# Reshaping a nanobody against a DUF1292 domain-containing protein

The target, a DUF1292 domain-containing protein from Eubacteriales: MDGGIVMEHNPLMSFNDGLEITYSDLKHNNGEDYIILYFEKPNGKESGFNSAKLKYPGNTFSEVNGFNESEMEELMKHAAKTAPLALEFSKEDSVAEV

The starting nanobody, numbered sequentially along its chain: QVQLVESGGGSVQAGGSLRLSCAASGYTLKDHIVAWFRQAPGKGDERVAVIDIEDDATNYADSVKGRFTISQDNAKNTVYLQMNSLKPEDTALYYCASFKTDYRGYLFSNWGQGTQVTVSS

In silico complex, binder last:
């Protein structure tokens, strides 16, 4: 939904091959802090794109659309490098809401 | 002794340009992510631009897209922020930070103290 001030897709990294990584606001569940990383990449079709979600911590992919096994290995490498930073960014963002 | 030091700040008229530098000493930026932040009077911090040194991947805040460019010079262990078409609302303390995630997933960061940019009408 685009009708509110919810910033579910916060910018993180744009790659030269068209991959975009964004991250969710900080989430809380049963005393655990986490985020969702979103991966999106144009697939060469008019309005089509590949996509995936990753829960961090835990590194669980879900909602994978269009990426093949080799591409998913690359997404995990990107996540290993950037997900801890995205979690820290999400914590900084939540403090700024005071 | 690790340090990040910003330079290149100053005063400029609206429409002008400045180039900021973020130089690391005591460690190499090669495998780091570097970000520029700014703090305007009476506002919270804004993340302006980010670069992944190894992959040369970048990101920009919407407020600066098309006007600011982040880049790197590995030989000088330095990241730059080229600021064009400056506006009075770009007036802020600009500072950089470097980030590295180790093999265990722990994030390490180093922060600079900042360089002032003032844009007059």
């Amino acid at each position: 939904m685009d009708g509110g001030i919810v910033m579910e897709h916060n910018p993180l990294m744009s790659f030269n091959d068209g991959l975009e990584i964004t991250y969710s606001d900080l989430k809380h569940n049963n005393g655990e802090d986490y985020i969702i990383l979103y991966f999106e990449k144009p697939n060469g079709k008019e309005s089509g794109f590949n996509s995936a979600k990753l829960k961090y911590p835990g590194n669980t992919f879900s909602e994978v659309n269009g990426f093949n096994e080799s591409e998913m290995e690359e997404l995990m490498k990107h996540a290993a490098k950037t997900a801890p930073l995205a979690l820290e960014f999400s914590k900084e963002d939540s403090v700024a809401e005071v | 002794q690790v340090q990040l030091v910003e330079s290149g700040g100053g005063s400029v008229q609206a429409g002008g340009s400045l180039r900021l530098s973020c130089a690391a000493s005591g460690y190499t930026l090669k495998d780091h992510i570097v970000a520029w932040f700014r703090q305007a009077p009476g506002k919270g911090d804004e993340r302006v631009a980010v670069i992944d040194i190894e992959d040369d991947a970048t990101n920009y805040a919407d407020s600066v897209k098309g006007r600011f460019t982040i880049s790197q010079d590995n030989a000088k262990n330095t990241v730059y922020l080229q600021m064009n078409s400056l506006k009075p609302e770009d007036t802020a303390l600009y500072y950089c930070a470097s980030f590295k995630t180790d093999y265990r997933g722990y994030l390490f960061s180093n922060w600079g103290q900042g360089t002032q940019v003032t844009v007059s009408s």

All structures and binding outcomes here were computed, and none was measured experimentally.

## 1. F99→Y

Against the starting design, F99→Y had the advantage in predicted binding and became the reference, the design to beat. In the binder's CDR3, phenylalanine had rested against the target's helical L85 and F89. Tyrosine, the same ring with a hydroxyl added, kept only L85, so the contacts did not explain the gain.

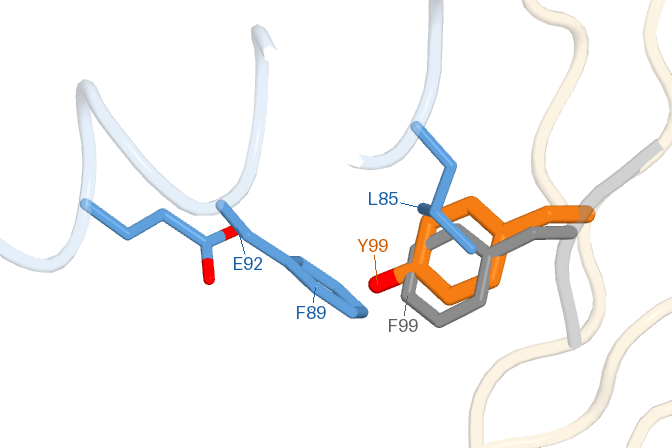
F99→Y near target L85, F89 and E92, with the old side chain in gray, the new one in orange and target residues in blue. These views use one predicted model apiece and draw its polar contacts as dashes; the text counts only contacts that most of the models share.

## 2. D56→N

After D56→N, the modelled interface was plausibly as stable as before, and the reference stayed. Aspartate and asparagine at this CDR2 position both just grazed the target's loop residue N16, suggesting that the charge contributed little.

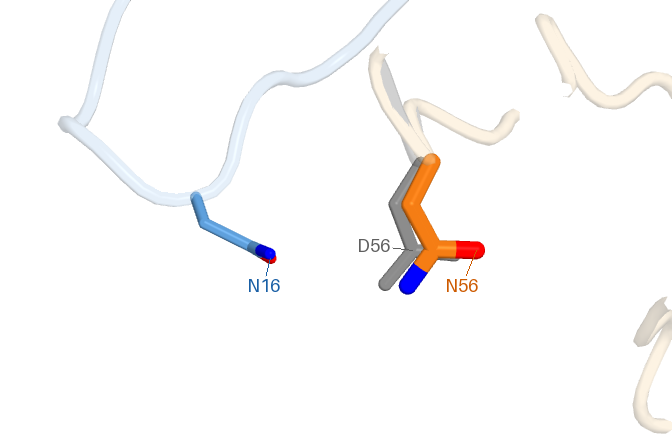
D56→N beside target N16.

## 3. D31→W, A57→L and L107→R

Together, D31→W, A57→L and L107→R were predicted to bind far more loosely than the reference and were discarded. In the reference, CDR1's D31 brushed the target's K81, CDR2's A57 lay against target M13 and F15, and CDR3's L107 met target L85 and E88. The variant could not be placed reliably. Crowding by larger side chains, or a charge next to the greasy L85, might have contributed, but no single change could be blamed.

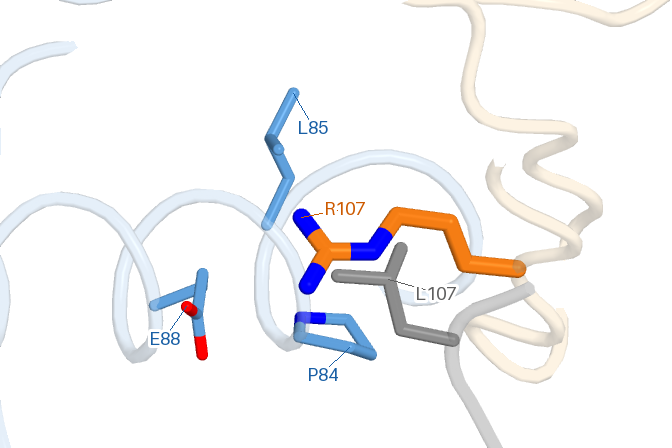
L107→R near target P84, L85 and E88, with the variant laid onto the earlier design's pose.

## 4. D52→W and G105→V

With D52→W and G105→V, the predicted complex weakened greatly, so neither was kept. D52 in CDR2 had contacted the target's M13 and K81, forming a salt bridge with the lysine, while G105 in CDR3 skimmed target Y56 and P84. No dependable binding pose emerged. Tryptophan may have been too bulky, or valine may have restricted a loop that needed glycine's flexibility.

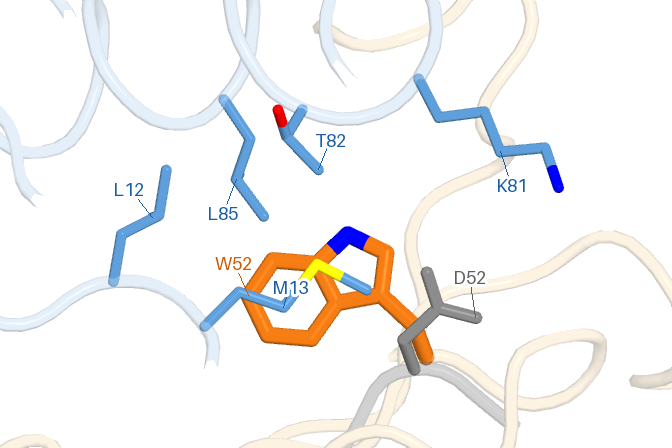
D52→W amid target L12, M13, K81, T82 and L85.

## 5. D55→M

The D55→M variant looked like neither a better nor a worse binder in the prediction, and was set aside. Aspartate in CDR2 had touched the target's F15. The longer, nonpolar methionine also reached target H78 and K81, but binder D52 lost contact with target M13, perhaps offsetting the wider coverage.

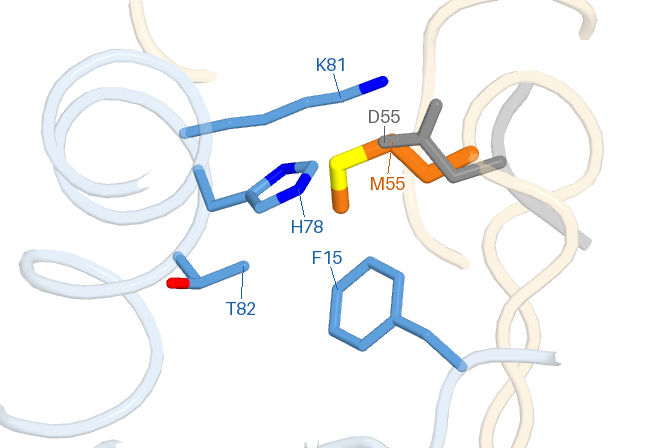
D55→M near target F15, H78, K81 and T82.

## 6. E54→D, T58→L and L107→P

The combination of E54→D, T58→L and L107→P was a large predicted setback and was dropped. In CDR2, position 54 kept its salt bridge to the target's K81, and position 58 its backbone hydrogen bond to target S14. Proline at 107, however, touched target P84 instead of L85 and E88. Hydrogen bonds also vanished between binder R47 and target Y23, and between binder T101 and the backbone of target K81. A proline-distorted CDR3 was a plausible cause, though it was not tested alone.

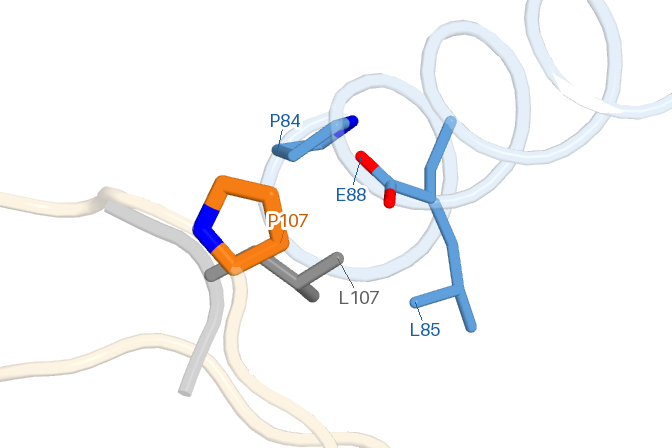
L107→P near target P84, L85 and E88.

## 7. D52→N

D52→N fell far behind the reference in predicted binding and was not retained. Asparagine still touched the target's M13 but lost both the packing and the salt bridge with target K81. Because the two side chains are nearly the same shape, the likely problem was giving up a charge pair while gaining no nonpolar contact in return.

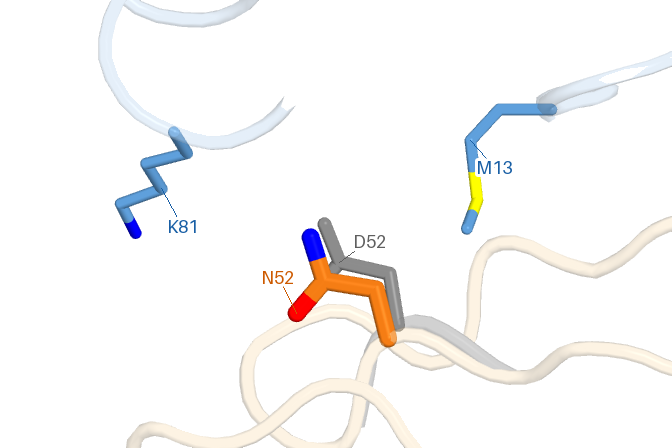
D52→N beside target M13 and K81.

## 8. T58→V

T58→V left the modelled interface about as stable as before, and the reference stood. The backbone hydrogen bond to S14, in a target strand, survived, and binder D55 picked up a salt bridge to target K81. A bond between backbones does not use threonine's hydroxyl, which probably explained why the similarly shaped valine served equally well.

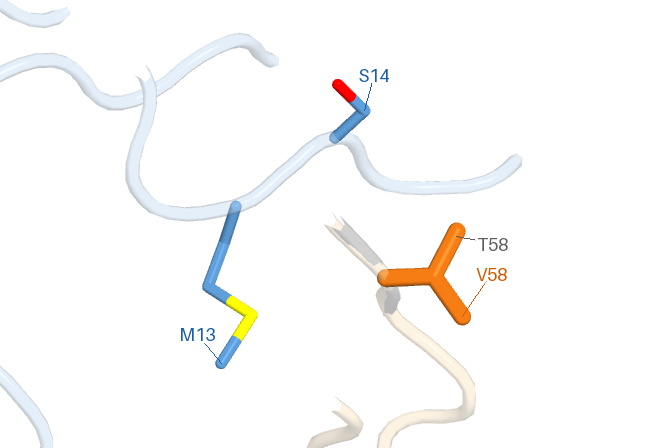
T58→V beside target M13 and S14.

## 9. D56→E

The D56→E variant was probably indistinguishable from the reference in predicted affinity and was not adopted. The longer acid still made only glancing contact with the target's N16. A salt bridge again appeared between binder D55 and target K81, with no evident benefit.

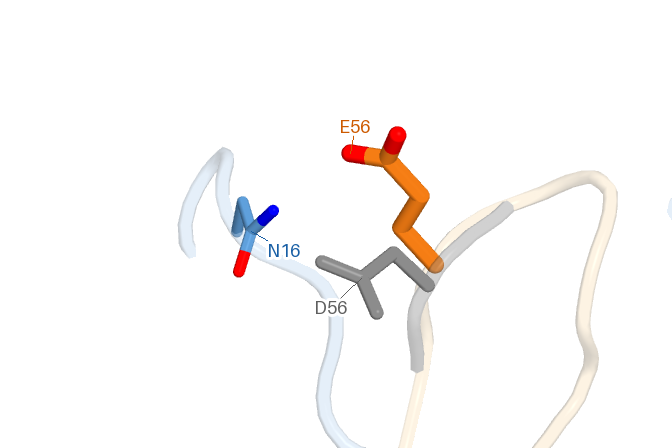
D56→E beside target N16.

## 10. T101→Q

Owing to T101→Q, the computed complex weakened sharply, and threonine was retained. This CDR3 residue had hydrogen-bonded to the backbone of the target's K81 and leaned on target P84. Glutamine kept only the P84 contact. Binder Y99 gained a hydrogen bond to target E92, and binder W111 touched the same residue, while binder D55 left target F15. These scattered shifts suggested that the longer side chain fitted poorly against the helix and displaced the binder.

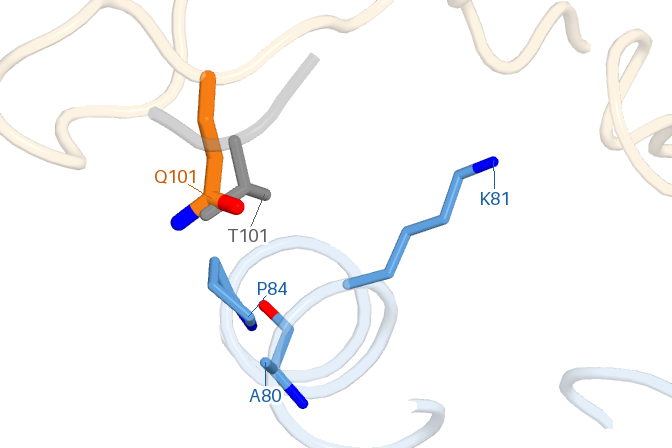
T101→Q near target A80, K81 and P84.

## 11. V50→M, D55→M and D56→N

The variant carrying V50→M, D55→M and D56→N looked like a better binder in the prediction and became the reference. In CDR2, V50 had touched only the target's F89, whereas methionine spread across target L12, M13, L85 and F89. M55 again extended from target F15 to H78 and K81, and N56 now made a backbone hydrogen bond with target N16. Binder R47 lost a salt bridge to target E92.

The changes at 55 and 56 had each been neutral alone, which pointed to M50 filling nonpolar space between the target's strand and helix. A joint effect remained possible, since V50→M was never isolated.

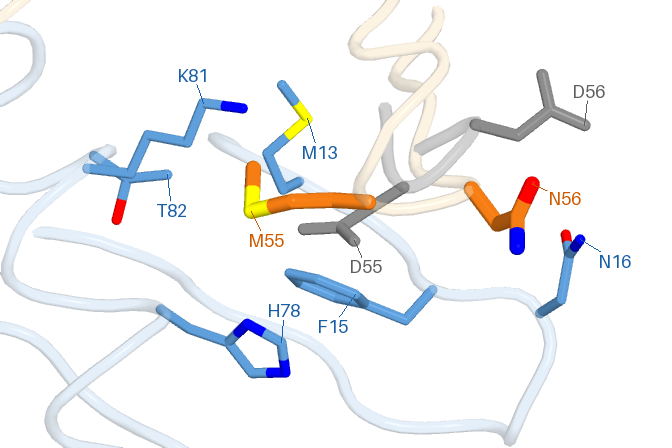
D55→M and D56→N near target M13, F15, N16, H78, K81 and T82.

## 12. I33→V and L107→I

Taken together, I33→V and L107→I were a predicted setback, and both were discarded. Valine in CDR1 kept isoleucine's contacts with the target's M13 and L85, and isoleucine at 107 added target P84 to L85 and E88. The contacts did not account for the decline, although a smaller or differently branched side chain can fit the same neighbors less snugly.

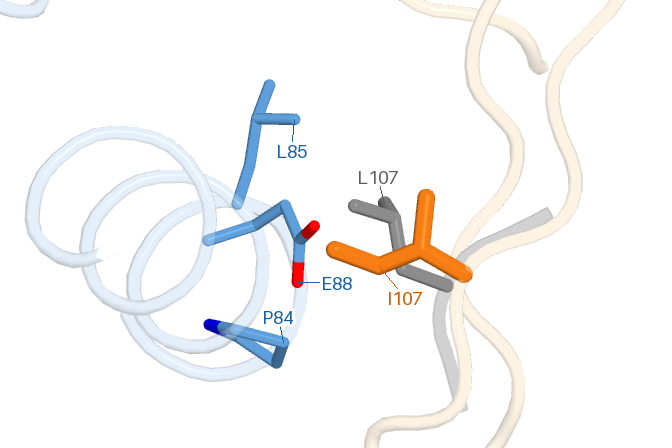
L107→I near target P84, L85 and E88.

## 13. M55→Y

Compared with the reference, M55→Y came out ahead in predicted binding and was carried forward. Tyrosine kept methionine's contacts with the target's F15 and H78 but not with K81. A flat, rigid ring may have suited those aromatic neighbors in this setting, though no new contact appeared to support that reading.

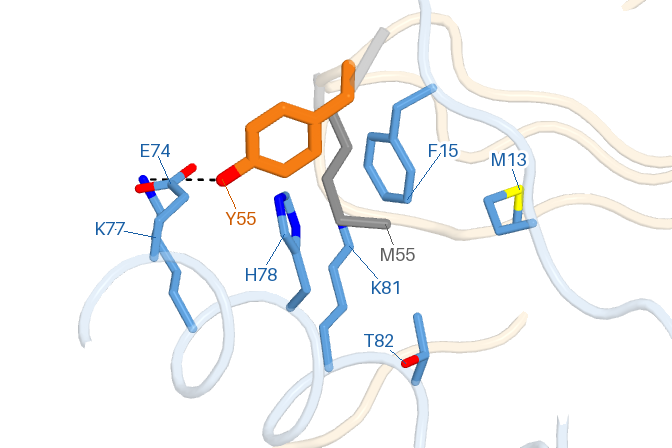
M55→Y among target residues including F15, H78 and K81.

## 14. Y55→I, G105→P and L107→K

After Y55→I, G105→P and L107→K, the predicted interface was far less stable, and the reference remained. Y55 had lain against the target's F15 and H78, G105 had grazed target Y56 and P84, and L107 had covered target P84, L85 and E88. The variant's position was too uncertain to assign contacts. It removed a ring, stiffened CDR3 and put a charge on a largely nonpolar patch, any of which could have hurt.

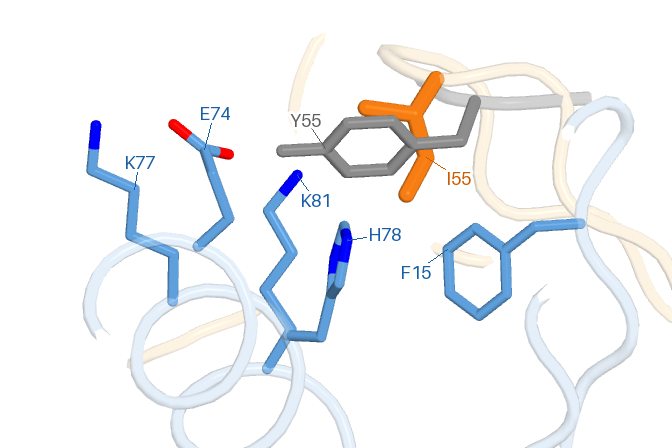
Y55→I near target F15, E74, K77, H78 and K81.

## 15. G105→M

G105→M was predicted to bind more loosely than the reference and was not kept. Methionine made no lasting contact with the target, yet the interface rearranged. Binder N59 gained hydrogen bonds to the backbones of target P11 and L12 while losing its packing against P11. Binder Y99 replaced T101 in bonding to the backbone of target K81, and binder R47 lost its hydrogen bond to target Y23. Glycine therefore probably mattered through the loop shape it allowed.

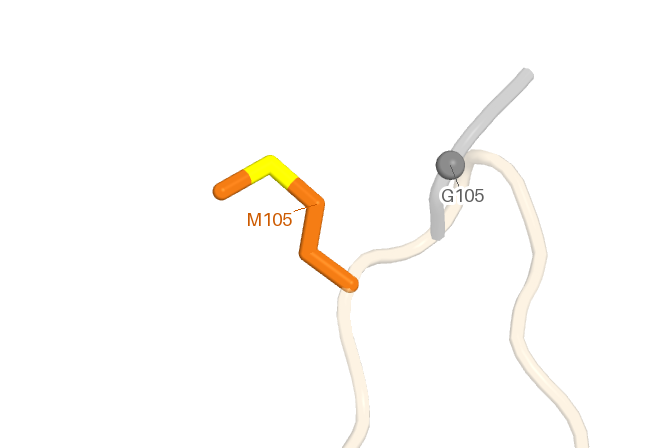
G105→M with the old binder laid onto the new pose, and no target residue close enough to draw.

## 16. D52→L and N59→Y

With D52→L and N59→Y, the computed complex strengthened, and this variant became the reference. Leucine gave up the packing and salt bridge with the target's K81, kept target M13 and added target F15. Tyrosine at 59, also in CDR2, lay against target P11 and L12, as asparagine had. Elsewhere, binder I33 lost contact with target K81, M50 lost target L12, and T101 lost its hydrogen bond to the K81 backbone.

Neither the salt bridge nor that hydrogen bond was therefore indispensable. Unlike asparagine at 52, leucine offered nonpolar surface in exchange for the charge, and tyrosine may have covered the strand more fully. The credit belonged to the pair.

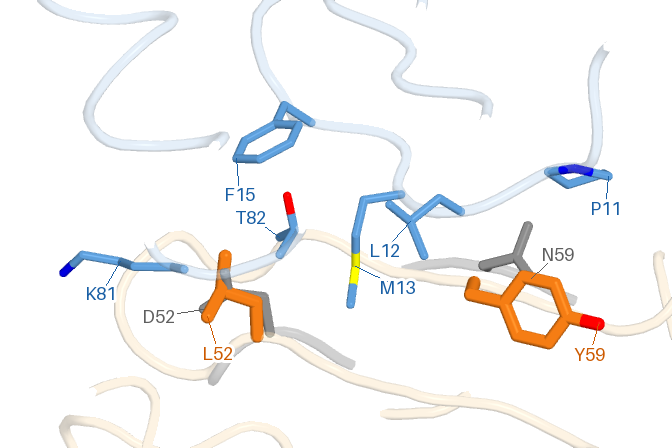
D52→L and N59→Y near target P11, L12, M13, F15, K81 and T82.

## 17. Y55→D

The Y55→D variant looked no better or worse than the reference in predicted binding, so tyrosine stayed. In this reference, the ring touched the target's F15, H78 and K81. Aspartate kept F15, lost H78 and formed a salt bridge with K81, while approaching the like-charged target E74. The gains and losses may have balanced, suggesting that the ring's value depended on its surroundings.

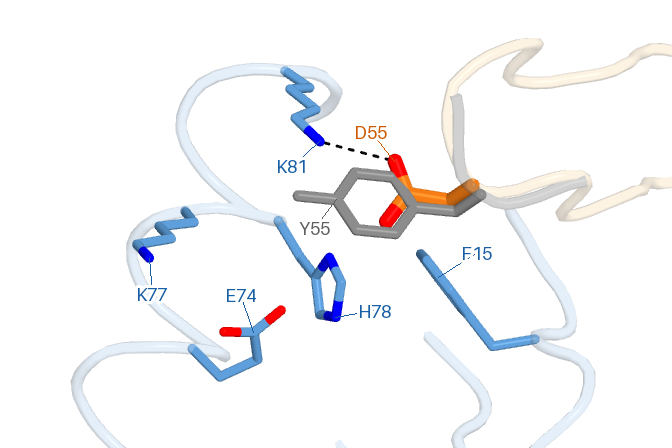
Y55→D near target F15, E74, K77, H78 and K81.

## 18. Y55→W and Y103→V

The pairing of Y55→W and Y103→V was a setback in the prediction and was dropped. Tryptophan added the target's K77 to F15, H78 and K81, while position 103 in CDR3 had no persistent target contact before or after. Binder T101 gained a hydrogen bond to target K81, and L107 slipped off target P84. Either the larger ring or altered support within CDR3 could have been responsible.

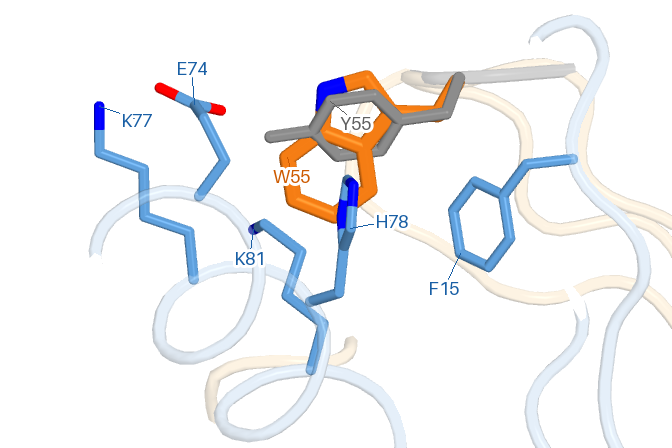
Y55→W near target F15, E74, K77, H78 and K81.

## 19. N56→Y

N56→Y tied with the reference in predicted binding and was not adopted. Asparagine had only brushed the target's N16, and tyrosine lightly touched target S14 as well. Like the other single changes here, this suggested a tolerant position at the interface's edge.

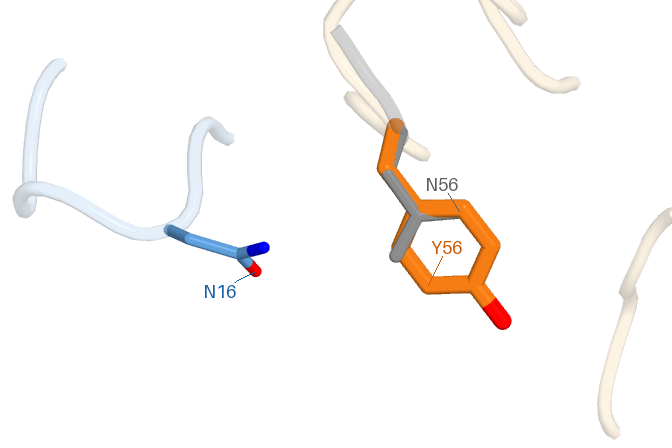
N56→Y beside target N16.

## What this target wants from a binder

The best design overall was variant 16, carrying V50→M, D52→L, D55→Y, D56→N, N59→Y and F99→Y. It was predicted to bind far better than the start, with a confidently modelled interface.

Its sequence: QVQLVESGGGSVQAGGSLRLSCAASGYTLKDHIVAWFRQAPGKGDERVAMILIEYNATYYADSVKGRFTISQDNAKNTVYLQMNSLKPEDTALYYCASYKTDYRGYLFSNWGQGTQVTVSS

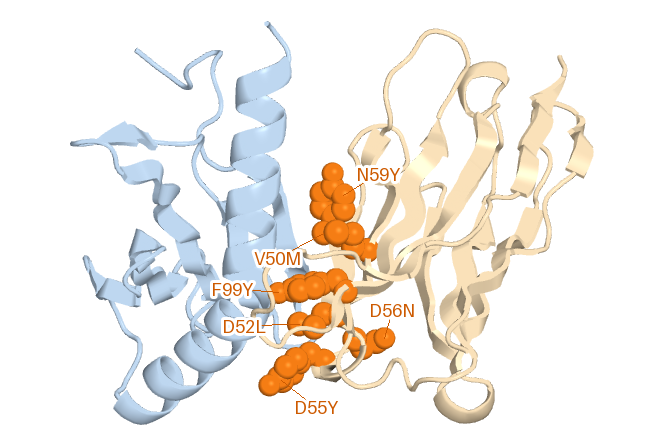
The whole final complex, with the target in pale blue, the binder in pale orange and side chains that differ from the start as orange spheres.

The predictions favored nonpolar coverage of the target's strand residues M13 and F15 and helical residues L85 and F89. Binder I33 and M50 spanned strand and helix, L52 and A57 lay on the strand, and L107 and F108 met L85. Tyrosine at binder 59 covered target P11 and L12. Tyrosine was also preferred at binder 99, for reasons the contacts left unclear.

Polar contacts framed this core. Binder E54 paired with target K81, framework R47 with target E92 and D93, and the backbone of binder 58 with target S14. Binder 55 accepted either tyrosine or aspartate in the final setting, while 56 tolerated varied side chains and 58 accepted valine.

The predictions also favored keeping the compact T101 and flexible G105 in CDR3. They argued against asparagine at binder 52, which lost the charge without adding nonpolar contact. Leucine remained the safest choice at 107, although its replacements all came with other changes. Extra contacts alone were a poor guide, since several variants gained them without improving predicted binding.